# Mutating a minibinder against a bacterial DNA glycosylase

The binder covered a patch of β-strands on a putative bacterial 3-methyladenine DNA glycosylase, along with neighboring loops and a helical stretch. Nonpolar side chains lay there among charged ones and exposed backbone. The binder, 65 residues long, faced this surface with its first two helices. All structures and binding effects described here were computed, and none was measured.

Target sequence: MTDSATGSTLPVAFFQRPAEDVARALLGMTVVSRIRGTLTAGRIVETEAYLGAVDPAAHAYRHRLHAGNASLYAAPATWYVYRSYGVHWCANLVCQGPEAGAAVLLRALEPLVGLATMRRRRGNRPDRELAAGPGRLTQALGITRSLDGRHMPGARVEVVRAEPVRDADVAVTPRVGITKAADWPLRYVIAESPWVSGGRARRSRANAPGSGGHRR

Starting binder: MSEENKDFLRQLADSLRERAEMYDPGDPAIIRQNQTIVDAVLHALPKTPEGRAEGARFLAEVLAE

Computed backbone of the complex, before any changes:
Amino acid sequence: MTDSATGSTLPVAFFQRPAEDVARALLGMTVVSRIRGTLTAGRIVETEAYLGAVDPAAHAYRHRLHAGNASLYAAPATWYVYRSYGVHWCANLVCQGPEAGAAVLLRALEPLVGLATMRRRRGNRPDRELAAGPGRLTQALGITRSLDGRHMPGARVEVVRAEPVRDADVAVTPRVGITKAADWPLRYVIAESPWVSGGRARRSRANAPGSGGHRR
Amino acid sequence: MSEENKDFLRQLADSLRERAEMYDPGDPAIIRQNQTIVDAVLHALPKTPEGRAEGARFLAEVLAE
């Protein structure tokens, strides 16, 4: 009867929750990029939560503020985009409340739209490598510094509602590539997805069908 | 509908044609995923509900070509 949920841009209220809840809820949603007149899109399969001032792995640890992380303290649903290791852009969505410094990192997407563009941007890497990592997905979608600080609803890169991932299909693990708070279980993946970073997700619960219908 | 949005919908059509070469178009999971993709793109264009209906008709025409 109503058709308003799927496909609509996620509202600000979606992000007015703790980062761990947002990170879990973002799985399965679609990122749509219209950067530089080119349409690319992917399904979110992997996220990480960063909890703000209390989190030793977060850029906002102890309320740290500098020119490079100012967007992290903006309103929920603001893009925070920073350059990692001088090489890659990492895209985050601010959560919880303004000044909280809490955010969710997008770590991997299943490529859906604009694969020819993604291949070109990614140097013709295999399709499984197009968006399977935080720096890979930003390159595939054309995300750079210009997105930093933009409010996600109405921006050139938006996150839209798609079918939620069932709890049985979610795995929770420690975050990748950090040395502090390294055992905190703040990485969320769609289990069994071949599109997660670093290869395959850990097992899902029983009753997963074989691999016959997906990624063929 | 703007020329920019028509161009995005042509790009979507190209992607759907590529997907038809990569996957079995009769697979129910692919059909559902394609519908999700179409919905996401139509709603990401800054349009009213009427504009989304116009976009859907334009996409159908491009795919029929």

Each mutant was made from, and compared with, the parent sequence, meaning the best design up to that point.

## 1. V41S and A44E

With V41S and A44E, predicted engagement with the target faded sharply. On binder helix 2, V41 had rested against target L39, which serine only grazed. Glutamate at 44 reached target R34 but also came near the negatively charged E158. Lost nonpolar contact and charge repulsion were both plausible causes, and the mutant did not separate them.

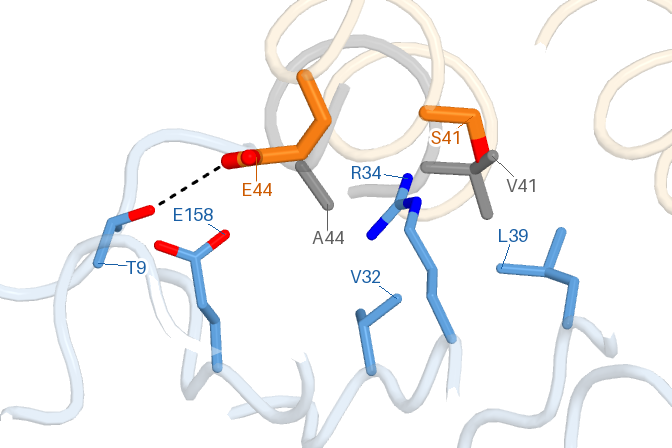
V41S and A44E near target V32, R34, L39 and E158, with old side chains in gray, new ones in orange and target residues in blue. Each close-up shows one of several predicted models, with close polar atoms joined by dashes; the description keeps to bonds found in a majority of the models.

## 2. F8K

Predicted binding after F8K was far worse than that of the parent sequence. On helix 1, F8 had lain across target R34, G37, T38 and L39. The lysine mutant could not be placed reliably, so its contacts were unknown. A flexible, positive side chain was probably a poor substitute for a broad ring beside an arginine.

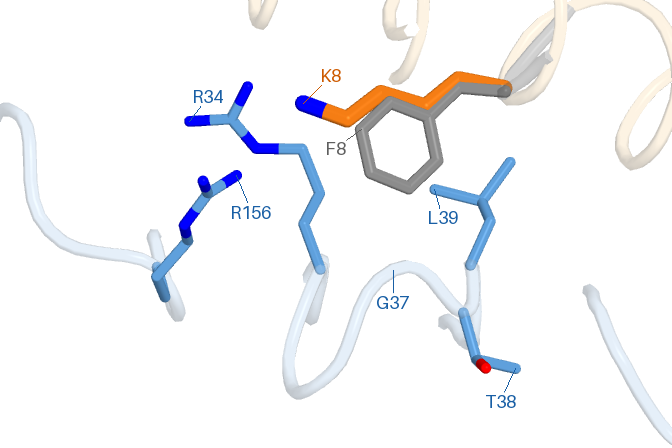
F8K, with the mutant laid onto the parent's pose, near target R34, G37, T38 and L39.

## 3. M22K and T36I

Introducing M22K and T36I greatly improved the binder's modelled grip. On helix 1, M22 had touched target L115; lysine instead formed a salt bridge with D127, despite lying near the positive R119. On helix 2, the change to isoleucine moved the contact from target A162 to E163. Binder R32 also settled against E163, and binder H43 gained a hydrogen bond to the target's G7 backbone. Either mutation could have driven the gain, and both were carried forward.

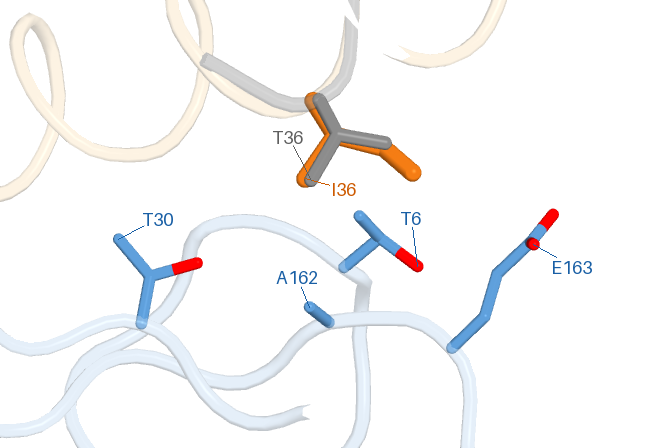
T36I near target T6, T30, A162 and E163.

## 4. S15A

The S15A mutant's expected engagement fell steeply. On helix 1, S15 had touched target V113 and hydrogen-bonded to the backbone of G114. Alanine kept the first contact but had no hydroxyl for the second, and binder H43 lost its backbone bond too. The serine's hydrogen bond appeared to help hold the binder in register.

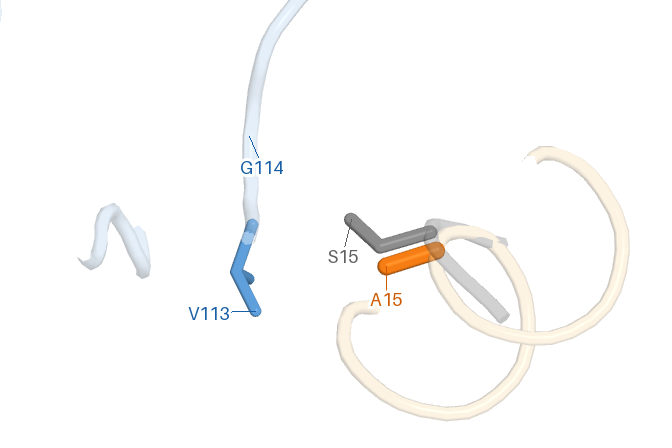
S15A beside target V113 and G114.

## 5. R32Y

After R32Y, computed binding was much weaker than the parent's. On helix 2, R32 had lain along target E163 and formed a salt bridge with it, whereas tyrosine scarcely reached it. Binder I36 also lost E163, and binder K22 lost its bridge to target D127. The charge pair may therefore have steadied contacts well beyond its own.

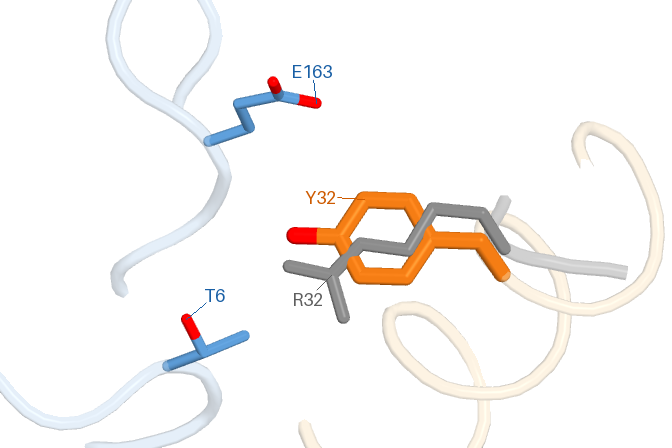
R32Y near target T6 and E163.

## 6. F8L and R32F

Putting F8L and R32F into the parent sequence greatly loosened its predicted grip. No dependable bound arrangement emerged. The mutant gave up both the ring that had covered target R34 and G37 through L39 and the charge that had paired with E163. Both positions had already proved sensitive, so the loss could not be assigned to leucine or phenylalanine alone.

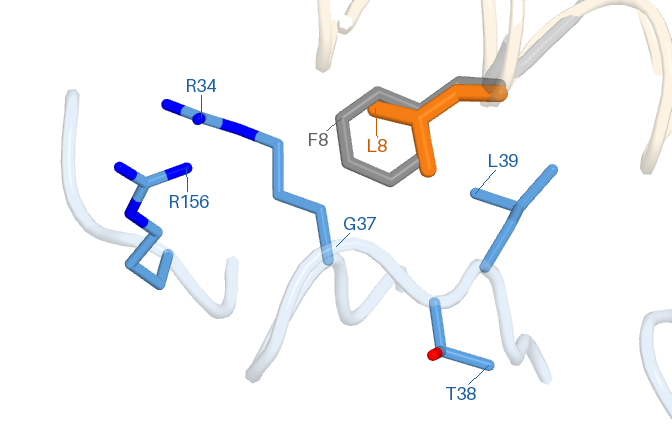
F8L near target R34, G37, T38 and L39.

## 7. S15M

With S15M, modelled engagement dropped sharply, and the binder's position on the target became uncertain. Like alanine, methionine could not reproduce the serine's hydrogen bond to target G114. Its greater length may also have crowded the space beside target V113.

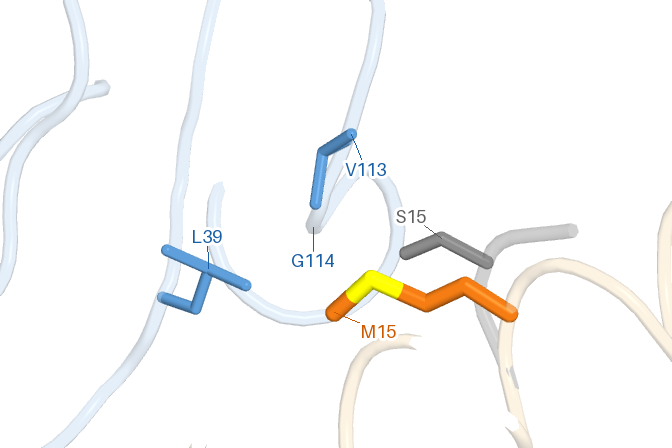
S15M near target L39, V113 and G114.

## 8. D39N

Predicted binding after D39N was better than the parent's. On helix 2, D39 had only brushed target T6 and G7, and asparagine brushed G7 alone. Binder K22 no longer sat close to target R119, although that had also happened in poorer mutants. Removing a negative charge at the rim may have helped, but the contacts gave no clear explanation. D39N was kept.

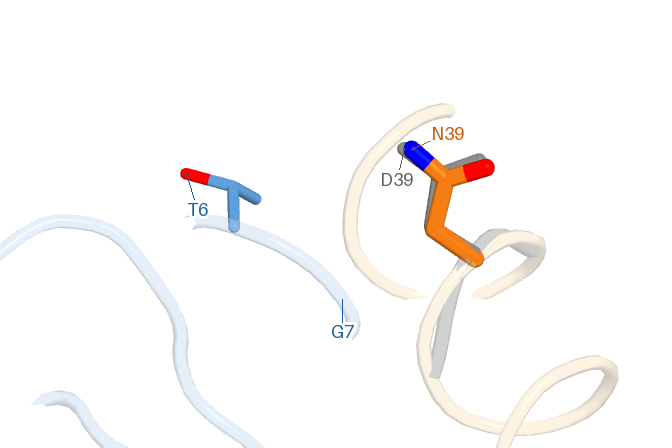
D39N beside target T6 and G7.

## 9. P46F

Adding P46F tightened the binder's expected grip. Position 46 lay in the loop after helix 2, and neither proline nor phenylalanine made lasting contact with the target. Any benefit was presumably indirect, perhaps through the loop's shape. P46F joined the parent sequence.

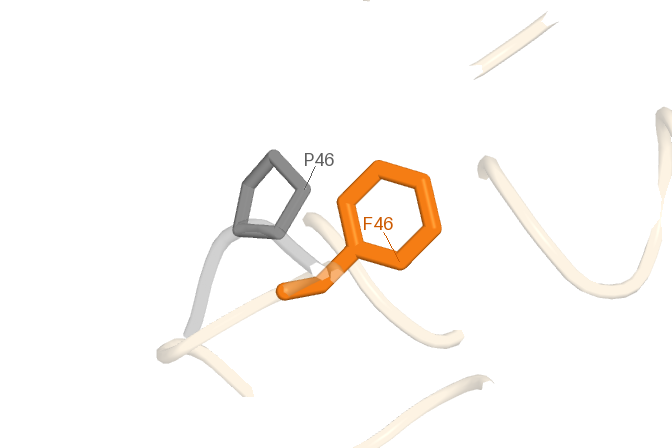
P46F, with no target residue close enough to be drawn.

## 10. I37V

The I37V mutant's predicted engagement held about steady. On helix 2, I37 had rested on target L112, and valine touched both L112 and V113. Either branched nonpolar side chain seemed to suit this hydrophobic spot. The parent sequence retained isoleucine.

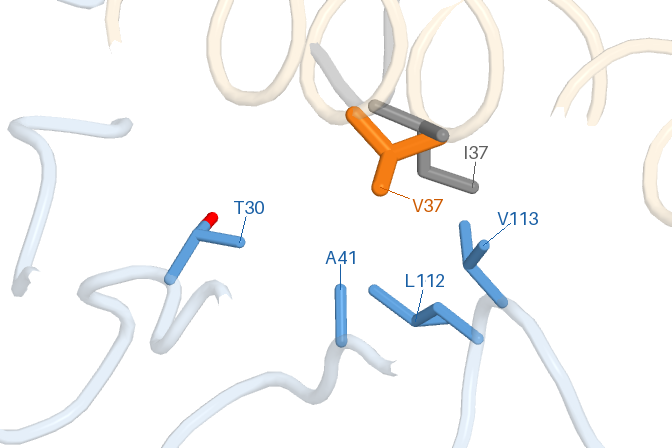
I37V near target T30, L112 and V113.

## 11. A44W

Computed binding after A44W was far poorer than the parent's. On helix 2, A44 had touched only target V32, while tryptophan also reached S33, R34, L39 and E158. Elsewhere, binder I36 picked up target T6 and A162, but binder E4, L12 and A40 lost their contacts with target R156, V113 and T30, respectively. The large ring probably shifted the binder out of its seat, so touching more residues brought no advantage.

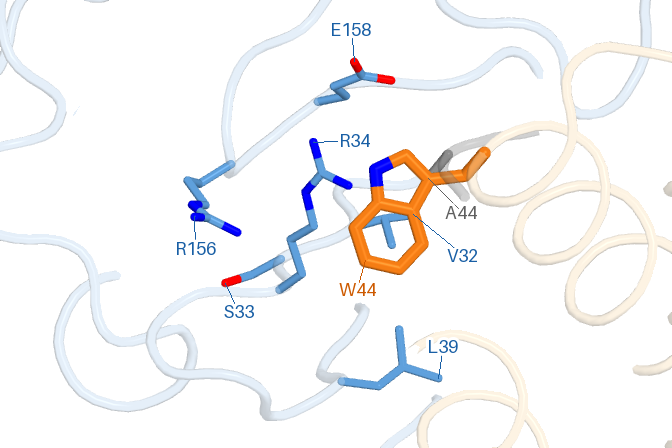
A44W among target V32, S33, R34, L39 and E158.

## 12. A40M

Placing A40M in the parent sequence loosened its modelled grip. On helix 2, A40 had sat against target T30 and V160. Methionine kept both and added G7, while binder N39 gained a hydrogen bond to the target's T6 backbone. However, binder Q33 lost its hydrogen bond to target E110 and its contact with L112, and binder R32 no longer lay snugly against E163. The extra bulk may have levered that part of the helix away.

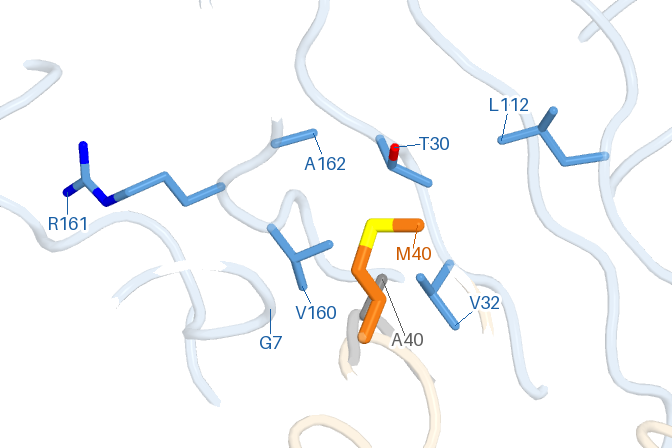
A40M near target G7, T30, L112 and V160.

## 13. I36L

With I36L, expected engagement was essentially unchanged. Leucine lay against target E163 just as isoleucine had, suggesting that the exact branching mattered little at this helix 2 position. The mutation was not carried forward.

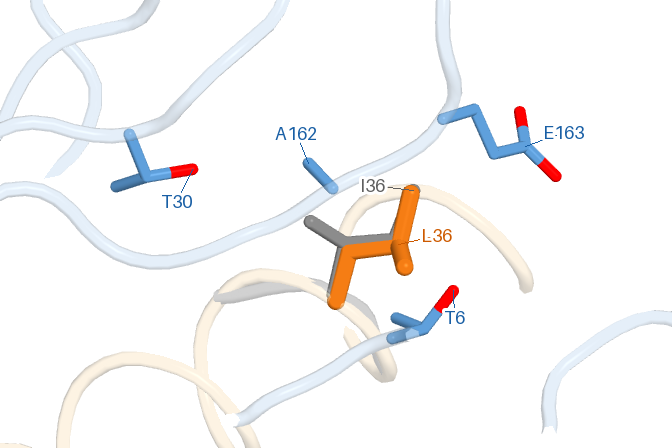
I36L near target T6, A162 and E163.

## 14. E4Y and N39Y

Predicted binding after E4Y and N39Y was worse than the parent's. On helix 1, E4's salt bridge with target R156 became a hydrogen bond from tyrosine. The other tyrosine pressed against target T6, which asparagine had hardly touched. Binder I36 gained target T6 and A162, but binder H43 lost its bond to the target's G7 backbone and binder L45 left target R34. Either ring could have disturbed the fit.

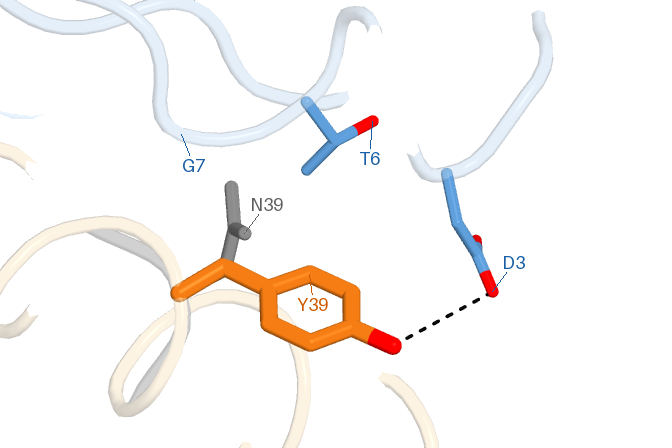
N39Y near target D3, T6 and G7.

## 15. E4D

Introducing E4D left the computed grip about the same. The shorter aspartate lost the salt bridge with target R156 and found no other steady partner, so that bridge apparently contributed little. This hinted that the previous mutant had suffered from something other than the bridge's loss. The parent sequence kept glutamate.

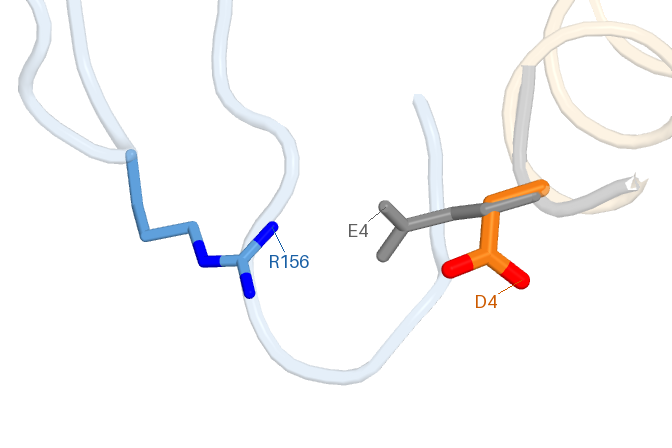
E4D near target R156.

## 16. L12A

The L12A mutant's predicted engagement stayed level with the parent's. On helix 1, L12 had contacted target V113, whereas alanine only skimmed target L39. Binder I37 took up contact with V113, which may have compensated. Leucine was retained.

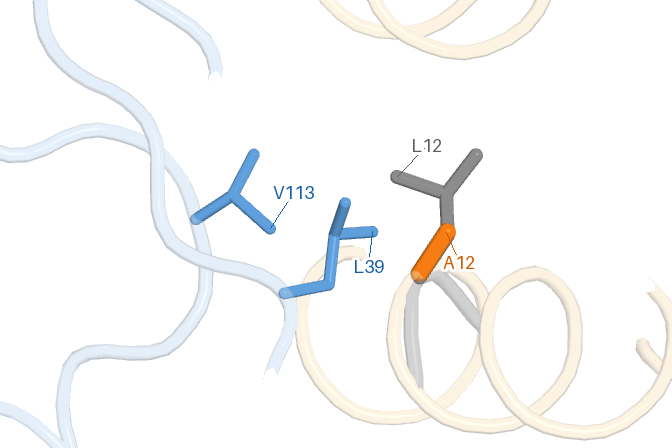
L12A near target L39 and V113.

## The final design

The best design carried M22K, T36I, D39N and P46F. It was predicted to bind far better than the starting binder, with a confidently modelled interface.

Final binder: MSEENKDFLRQLADSLRERAEKYDPGDPAIIRQNQIIVNAVLHALFKTPEGRAEGARFLAEVLAE

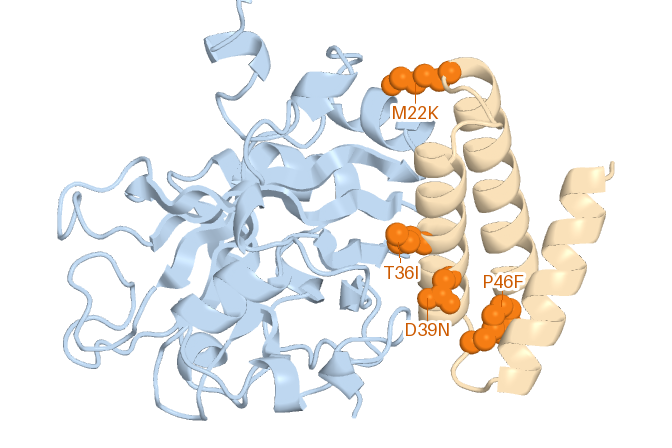
The final complex, with the target in pale blue, the binder in pale orange and side chains that differ from the start as orange spheres.

## What the target wanted from a binder

On helix 1, the predictions favored phenylalanine at 8, over target R34 and G37 through L39, and serine at 15, bonded to the target's G114 backbone. Binder Q11 also bonded to the backbone of target G37 and L39, and binder E18 paired with target R119, though neither was mutated. Lysine at 22, facing target D127, was favored together with isoleucine at 36, and their shares remained unresolved.

On helix 2, the predictions favored arginine at 32 to pair with target E163 and small side chains at 40 and 44, where the helix ran close to the target's strands. Positions 36 and 37 each accepted a similar branched nonpolar residue. Valine at 41 covered target L39, but was never changed alone. Asparagine at 39 and phenylalanine at 46 improved predicted binding for reasons the contacts did not reveal, while positions 4 and 12 tolerated shorter side chains.

The predictions argued against placing lysine at 8, removing the hydroxyl at 15, trading the charge at 32 for an aromatic ring, or adding bulk at 40 or 44. They favored preserving the close fit of both helices over reaching more of the target with larger side chains.